Client: The target is a bacterial amidohydrolase-related domain-containing protein, and I have a minibinder for it. How does the starting design sit?

Target: MMWKVCDEFKIPIMVHTGTGIPFSLPAHCIGRAKQFPNVKCIFAHSGMILGAGEVFLAADECSNIYMDTSWTAAHHIEHMVKHYGAKRVMFAGDEASNIPSELAKYNTIDLTEEEWQWCMGRAANEVFRLGLQF

Starting binder: GRSSLASSASSRRYLSRLDDLRDDPRYPGAGIYDLVQYLMEREFEKLSENSSYEEVKAFLLKSYKRIRALAPDPPPDPKAAVKKEIEKLEKQ

A model of the two together, with the target as the first chain:
């Protein structure tokens, strides 16, 4: 139902991913992402470290999967950017007290300036078609 | 528009931090995704497997419309922008 509506109206879908009762397993979305290849699917929290392997499996299979990096490990962010491209990776703080630590993760990994700018905001700008200039 | 979104001190603090981050020239565009996620975060939790197509549609379109309005100056309709530029030049 949700994926069909997002496909019809070109709304990106966000799926909370991780290892826990309220979160989806990333691999469970592969079938839906293949069924709806024009729907951009964002994995919120990108598996929360323990689920990162399933995120990578899904990102390998489906080019319409995007990664929100809140609550992830810095080396997983670097892997996402270098293997899947910065256009598929989005910075997120998720709450006020987490913003400085999430920014620090990006300051510690080896991203180019362009990759960094895409992760900071350009990817979200493009995915949600906001048309902002920066 | 933000009164329905800012129902607690924690939410107001978060949104204020996102506004500060958006305005920080060191991090162009940072916080945009957080604002989008904040507005859409509860869609999936507010809908059930028994929700009708029309309920899902109405909820998502309403949430997405709010997201499109987050930018202080959202990009104009390309046709409208061209029309305004022509009108501006014609008044010179």
């Amino acid at each position: 139902m949700m994926w069909k509506v997002c496909d019809e109206f070109k709304i990106p879908i966000m799926v909370h991913t991780g290892t826990g009762i309220p979160f989806s397993l990333p691999a469970h979305c592969i079938g839906r992402a293949k069924q709806f290849p024009n729907v951009k699917c964002i994995f919120a929290h990108s598996g929360m470290i323990l689920g990162a392997g399933e995120v990578f499996l899904a990102a390998d299979e489906c080019s319409n999967i995007y990664m929100d990096t809140s609550w992830t490990a810095a080396h997983h962010i670097e892997h996402m950017v270098k293997h899947y491209g910065a256009k598929r990776v989005m910075f997120a703080g998720d709450e006020a007290s987490n913003i400085p630590s999430e920014l620090a993760k990006y300051n510690t990994i080896d991203l180019t300036e362009e990759e960094w700018q895409w992760c900071m905001g350009r990817a979200a700008n493009e995915v949600f078609r906001l048309g902002l200039q920066f | 528009g933000r009164s329905s979104l800012a129902s607690s001190a924690s939410s107001r603090r978060y949104l204020s931090r996102l506004d500060d981050l958006r305005d920080d020239p060191r991090y162009p565009g940072a916080g945009i995704y957080d604002l989008v996620q904040y507005l859409m975060e509860r869609e999936f939790e507010k809908l059930s497997e028994n929700s009708s197509y029309e309920e899902v549609k109405a909820f998502l379109l309403k949430s997405y419309k709010r997201i499109r309005a987050l930018a202080p100056d959202p990009p104009p309709d390309p046709k409208a922008a061209v029309k305004k530029e022509i009108e501006k030049l014609e008044k010179q």

Consultant: Nothing here is measured in a lab; structures and effects alike are computed. The binder uses three helices. Helix 1 lies against target residues D94 to I99, and the following loop reaches target L103 and W116. Helix 2 sets Y33 among target M14, I42, M90, A92 and F128, with a hydrogen bond to target D68. Helix 3 runs from the target's first helix to its C-terminal loop. Each design is compared with the parent, the best binder so far.

Client: What about L21S? That helix 1 leucine rests on target F91.

Consultant: The predicted effect is negative, and no reliable pose emerges. Serine is small and polar, so it probably gives up hydrophobic packing.

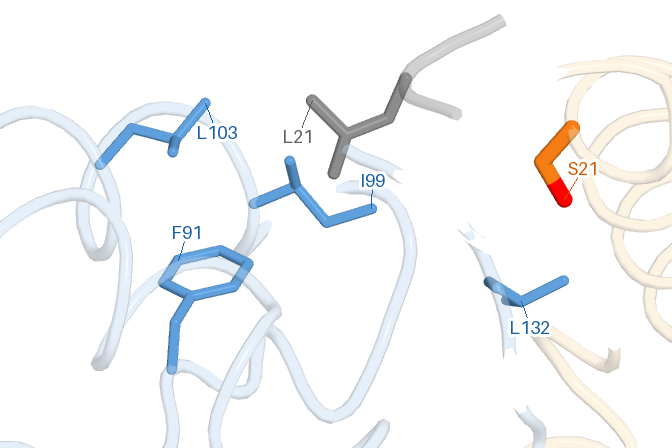
L21S overlaid on the parent's pose near target F91, I99 and L103, with the old side chain gray, the new one orange and target residues blue. The close-ups each come from a single predicted structure, whose polar contacts are dashed; a bond that most other predictions lack is treated as absent in the text.

Client: R26L+P75A? Both are in loops: R26 grazes target W116, and P75 has no lasting contact.

Consultant: This design scores far below the parent and cannot be placed confidently. Such sparse contacts don't explain the drop.

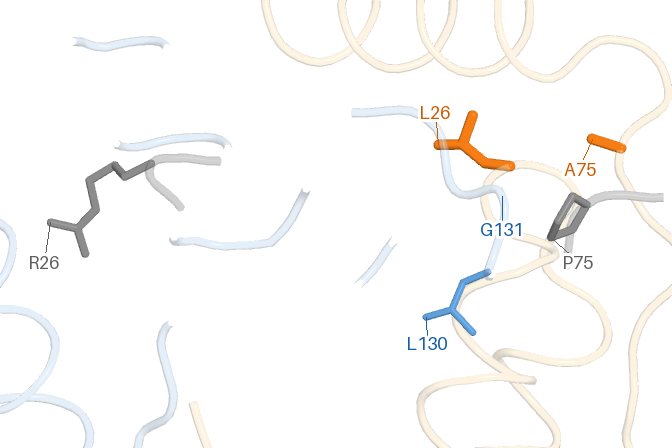
R26L+P75A overlaid on the parent's pose, with target L130 and G131.

Client: V56L+L60V? In helix 3, both touch target M2 and V5, and V56 also reaches target M1.

Consultant: It scores level with the parent, which stays. L56 keeps target M1 and M2, V60 meets target V5, F9 and I11, and binder F59 picks up target M2. This greasy patch seems to tolerate redistributed hydrophobic bulk.

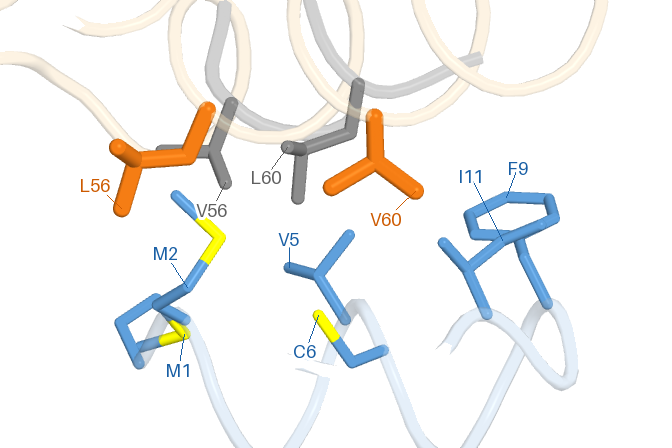
V56L+L60V beside target M1, M2, V5, F9 and I11.

Client: Y27R+G29D+E41K+L61I? Y27 lies on target L103, W116 and M120, and L61 on target F9. G29 brushes target M120, G121 and F134, and E41 brushes target H16.

Consultant: The predicted effect is strongly negative, with no dependable pose. Two new charges beside a largely nonpolar surface could be costly, but no single mutation can be blamed.

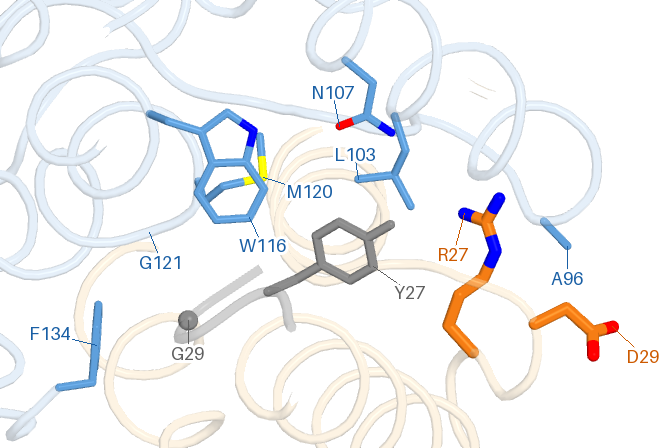
Y27R and G29D overlaid on the parent's pose near target L103, W116, M120 and F134.

Client: Y27F+Y33W? These are the loop tyrosine on target W116 and the pocket tyrosine bonded to target D68.

Consultant: The pair scores below the parent, and its placement is uncertain. Tryptophan is bulkier and lacks the hydroxyl, so it may fit the pocket poorly, though Y27F could contribute too.

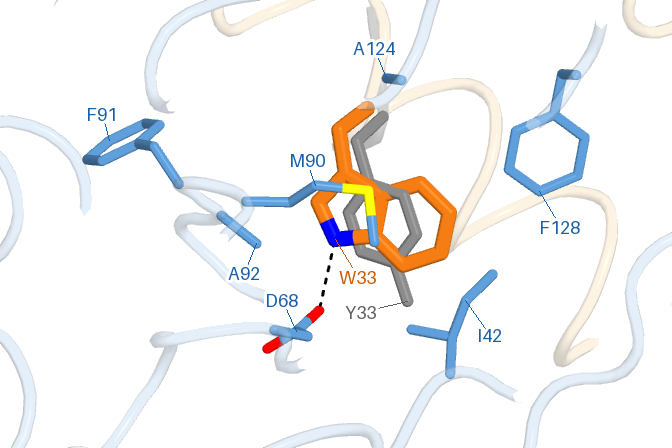
Y33W among target I42, D68, M90, A92 and F128.

Client: L18F+Y27F+K57M+A71P? Besides Y27's patch, L18 skims target I99, K57 touches target F9, and A71 touches target L132.

Consultant: Here the predicted effect is large and negative, without a trustworthy pose. Proline could disrupt helix 3, one possible cause among several.

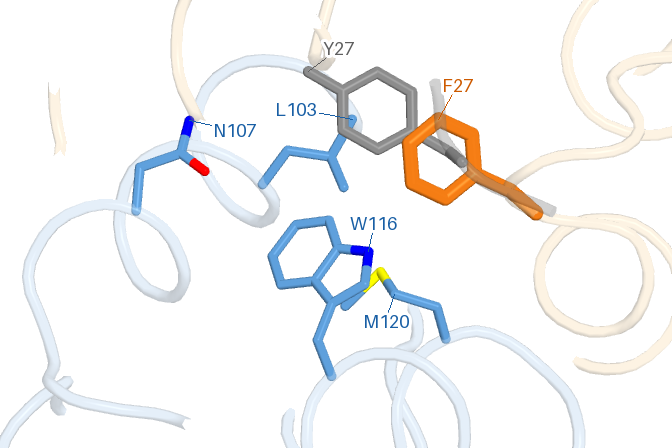
Y27F near target L103, N107, W116 and M120.

Client: I32L? This helix 2 isoleucine sits against target L132 and F134.

Consultant: The predicted effect is neutral, so the parent stands. Leucine adds target A124, N125 and L130, while binder L21 loses target F91. Either aliphatic shape apparently fits.

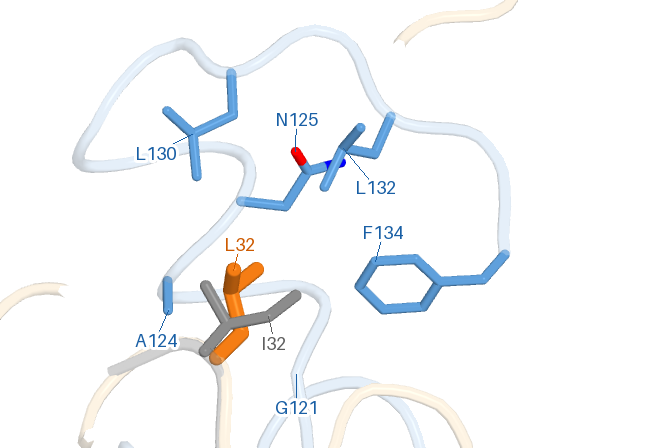
I32L with target A124, N125, L130, L132 and F134.

Client: P76K? That proline is in the loop after helix 3.

Consultant: It scores below the parent and finds no convincing pose. With no target contacts listed to account for that, a loss of loop rigidity is only a guess.

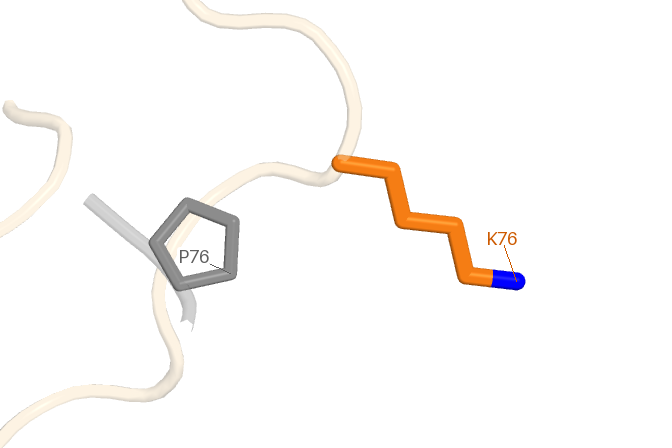
P76K overlaid on the parent's pose, with no target residue close enough to draw.

Client: Y14H? In helix 1, Y14 covers target D94, E95, A96 and I99.

Consultant: A negative effect is predicted, and the binding mode is unresolved. Histidine's smaller, more polar ring may cover that stretch less well.

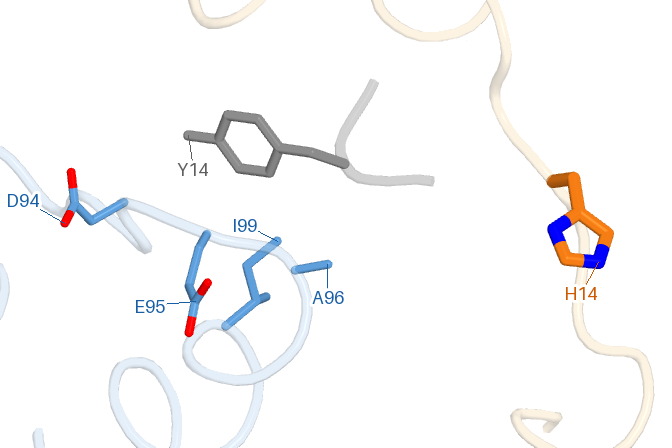
Y14H overlaid on the parent's pose beside target D94, E95, A96 and I99.

Client: L18F+G29I+D34M+K57Y? L18 and G29 make glancing contacts, and K57 meets target F9. D34 touches target A92 and hydrogen-bonds to the backbone of target G93 and D94.

Consultant: The design scores well below the parent, with no reliable placement. Methionine cannot replace aspartate's backbone bonds, and isoleucine may crowd the glycine's site, but neither is isolated.

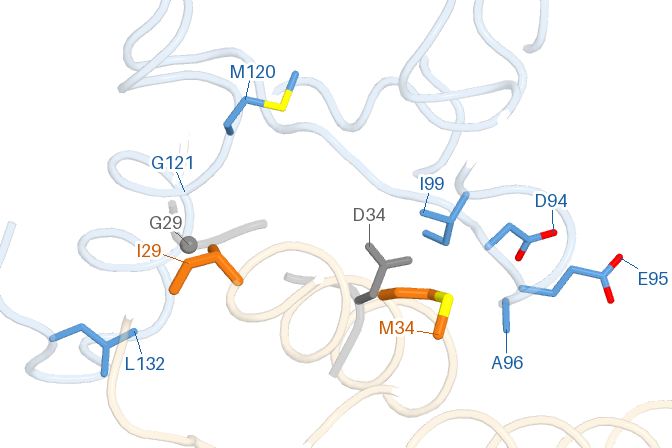
D34M and G29I with target D94, E95, A96, M120 and G121.

Client: P28K? This loop proline leans on target F134.

Consultant: Its predicted effect is negative, and the pose is uncertain. A flexible, charged lysine may lose both the ring packing and the loop's shape.

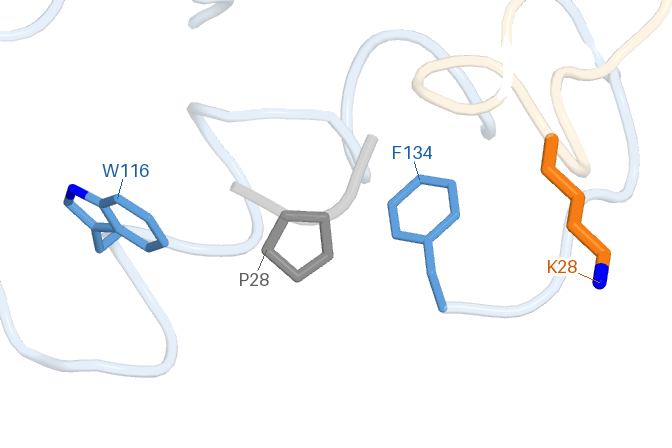
P28K overlaid on the parent's pose near target W116 and F134.

Client: R26I+G29D+Q37L+K57W? R26 and G29 are at the fringe, Q37 contacts target M14, and K57 contacts target F9.

Consultant: That scores far below the parent, again without a credible pose. Leucine may be a poor neighbour for target H16 and D94, though the other three mutations are also suspects.

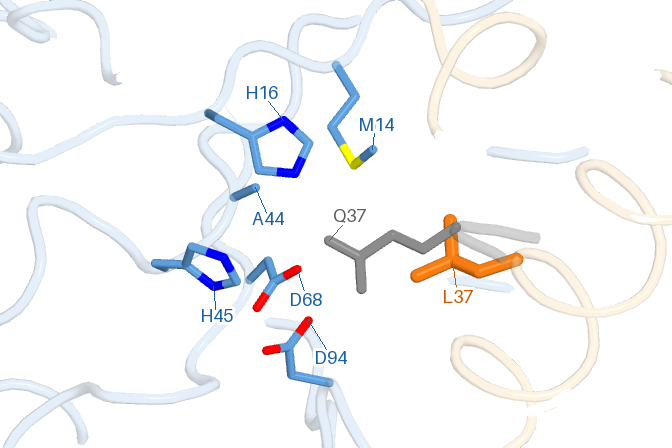
Q37L near target M14, H16, D68 and D94.

Client: I32L+L61K+R68Q+P75Y? I32 touches target L132 and F134, L61 touches target F9, and P75 has no regular partner. R68 bonds to the backbone of target R129, close to its positive charge.

Consultant: The predicted effect is strongly positive, making this the new parent. L32 contacts target N125, L130 and L132, K61 keeps target F9, and Y75 has no consistent contact. Q68 bonds to the backbone of target F128 and R129 and rests on target L130. Binder K57 also gains a salt bridge to target E8. Relieving repulsion while keeping backbone bonds is a plausible reason, but only I32L has been seen alone, and it is neutral.

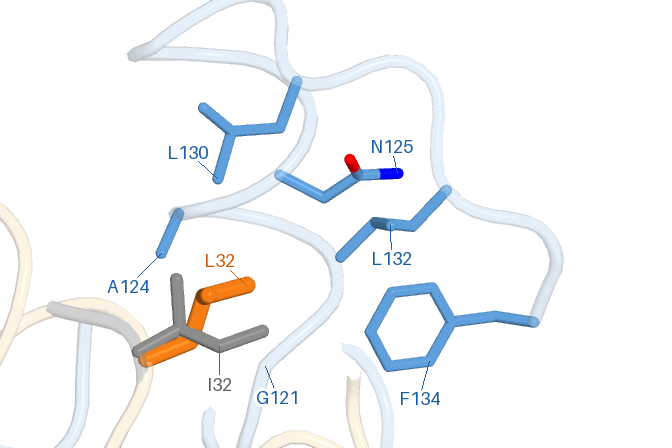
I32L beside target N125, L130, L132 and F134.

Client: K62E+P72R? In helix 3, K62 has no stable target contact, while P72 lies on target L130 and L132.

Consultant: This scores above the parent and replaces it. R72 keeps both contacts and adds hydrogen bonds to the backbone of target R129 and L130, whose loop offers carbonyls to a long donor. That may explain the gain, although E62, still away from the target, could help indirectly.

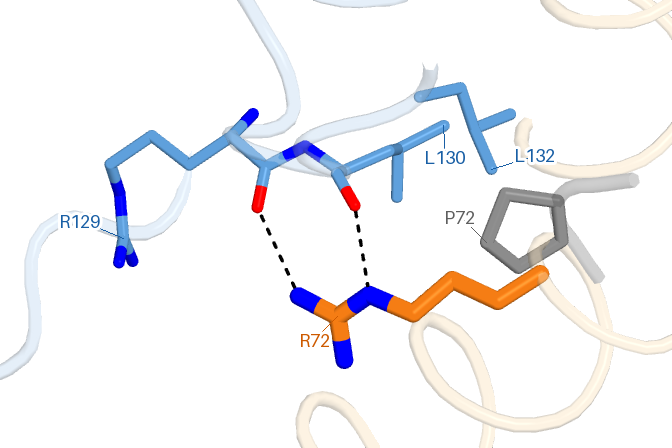
P72R with target R129, L130 and L132.

Client: Y27N? In this parent, the tyrosine rests on target L103 and W116.

Consultant: The predicted effect is negative. Asparagine touches and hydrogen-bonds to target W116 but loses target L103, and binder R17 loses its bond to the backbone of target A96. A small amide probably cannot replace the ring's coverage.

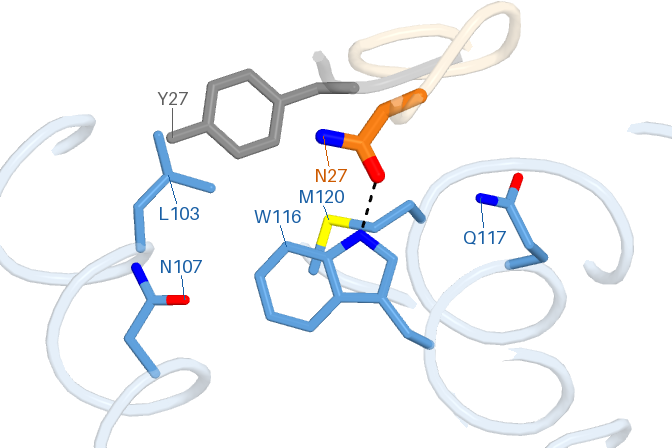
Y27N near target L103, N107 and W116.

Client: L21S on the current parent? The leucine now only brushes target F91, I99 and L103.

Consultant: It scores far below the parent. Serine touches target I99, and surrounding contacts shift: binder R13 loses target A96 and binder Y14 loses target I99, while binder Y27 and A30 gain contacts. Given the earlier L21S result, the leucine may help position helix 1 even when its direct contact is light.

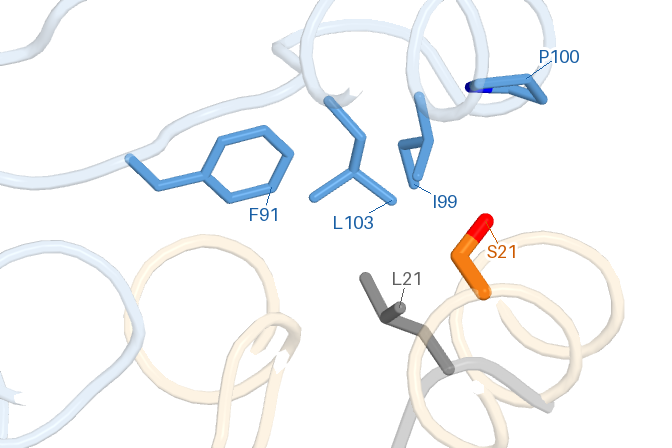
L21S beside target F91, I99, P100 and L103.

Client: K57L? The lysine pairs with target E8 and lies against target F9.

Consultant: A large negative effect is predicted. Leucine packs against target V5 and F9, but the salt bridge is gone, as is binder V56's contact with target M1. The site seems to favor lysine's combination of a greasy stem and a charged tip.

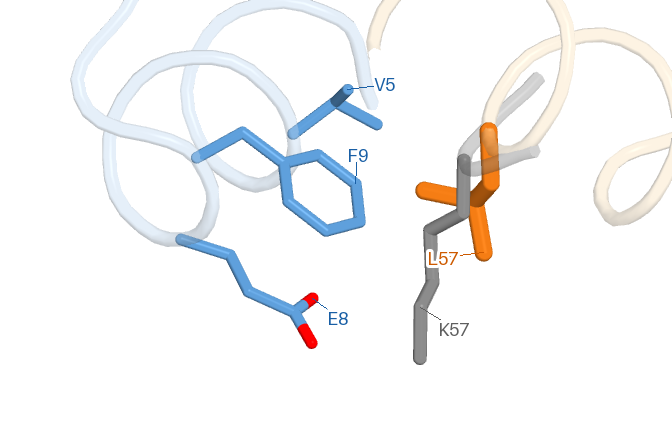
K57L with target V5, E8 and F9.

Client: Q37K? This helix 2 glutamine sits against target M14.

Consultant: The design scores above the parent and takes its place. Lysine keeps target M14 and forms a salt bridge with target D94, although binder R17 loses its backbone bond to target A96. The new charge pair is the likely benefit.

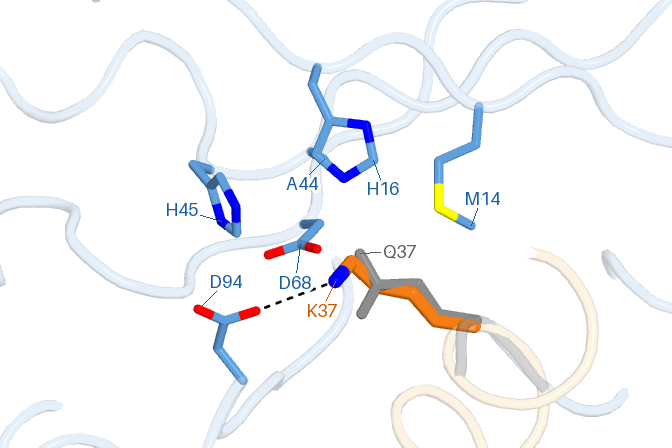
Q37K near target M14, H16, D68 and D94.

Client: Which design is best overall?

Consultant: The one carrying I32L+Q37K+L61K+K62E+R68Q+P72R+P75Y. It scores far above the start, with a confidently predicted interface in which binder Y75 now reaches target L132 and F134. Whether it really binds is unknown.

Final binder: GRSSLASSASSRRYLSRLDDLRDDPRYPGAGLYDLVKYLMEREFEKLSENSSYEEVKAFLKESYKRIQALARDPYPDPKAAVKKEIEKLEKQ

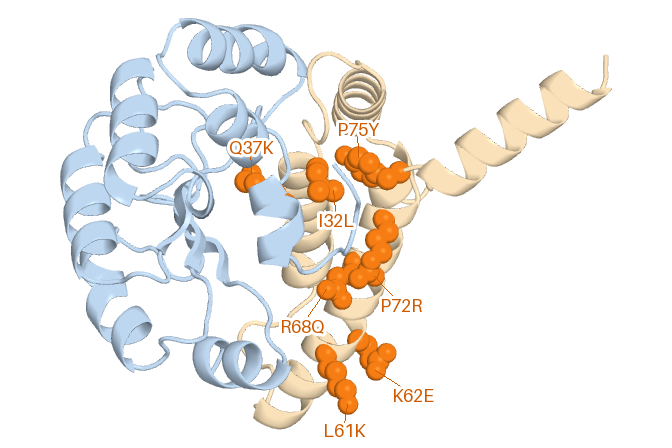
The final complex, with the target pale blue, the binder pale orange and side chains that differ from the start as orange spheres.

Client: What does this target want from a binder?

Consultant: The predictions favor hydrophobic packing edged with well-placed charges. At the centre, binder Y33 fills the pocket and bonds to target D68, while binder D34 holds the backbone of target G93 and D94; both are only ever changed alongside other mutations. Lysines at binder positions 37 and 57, paired with target D94 and E8, have support from single mutations.

Along the target's loop from R129 to L132, the favored designs offer backbone hydrogen bonds from a neutral Q68 and a long R72, though each arrives with other changes. Binder positions 32, 56 and 60 accept the aliphatic swaps tried.

The predictions also favor keeping the binder's large rings at Y14 and Y27, its leucine at 21, and its prolines at 28 and 76. They argue against shrinking these packing residues into polar ones, trading a salt bridge for plain hydrophobic contact, or assuming that a residue with little target contact is free to change.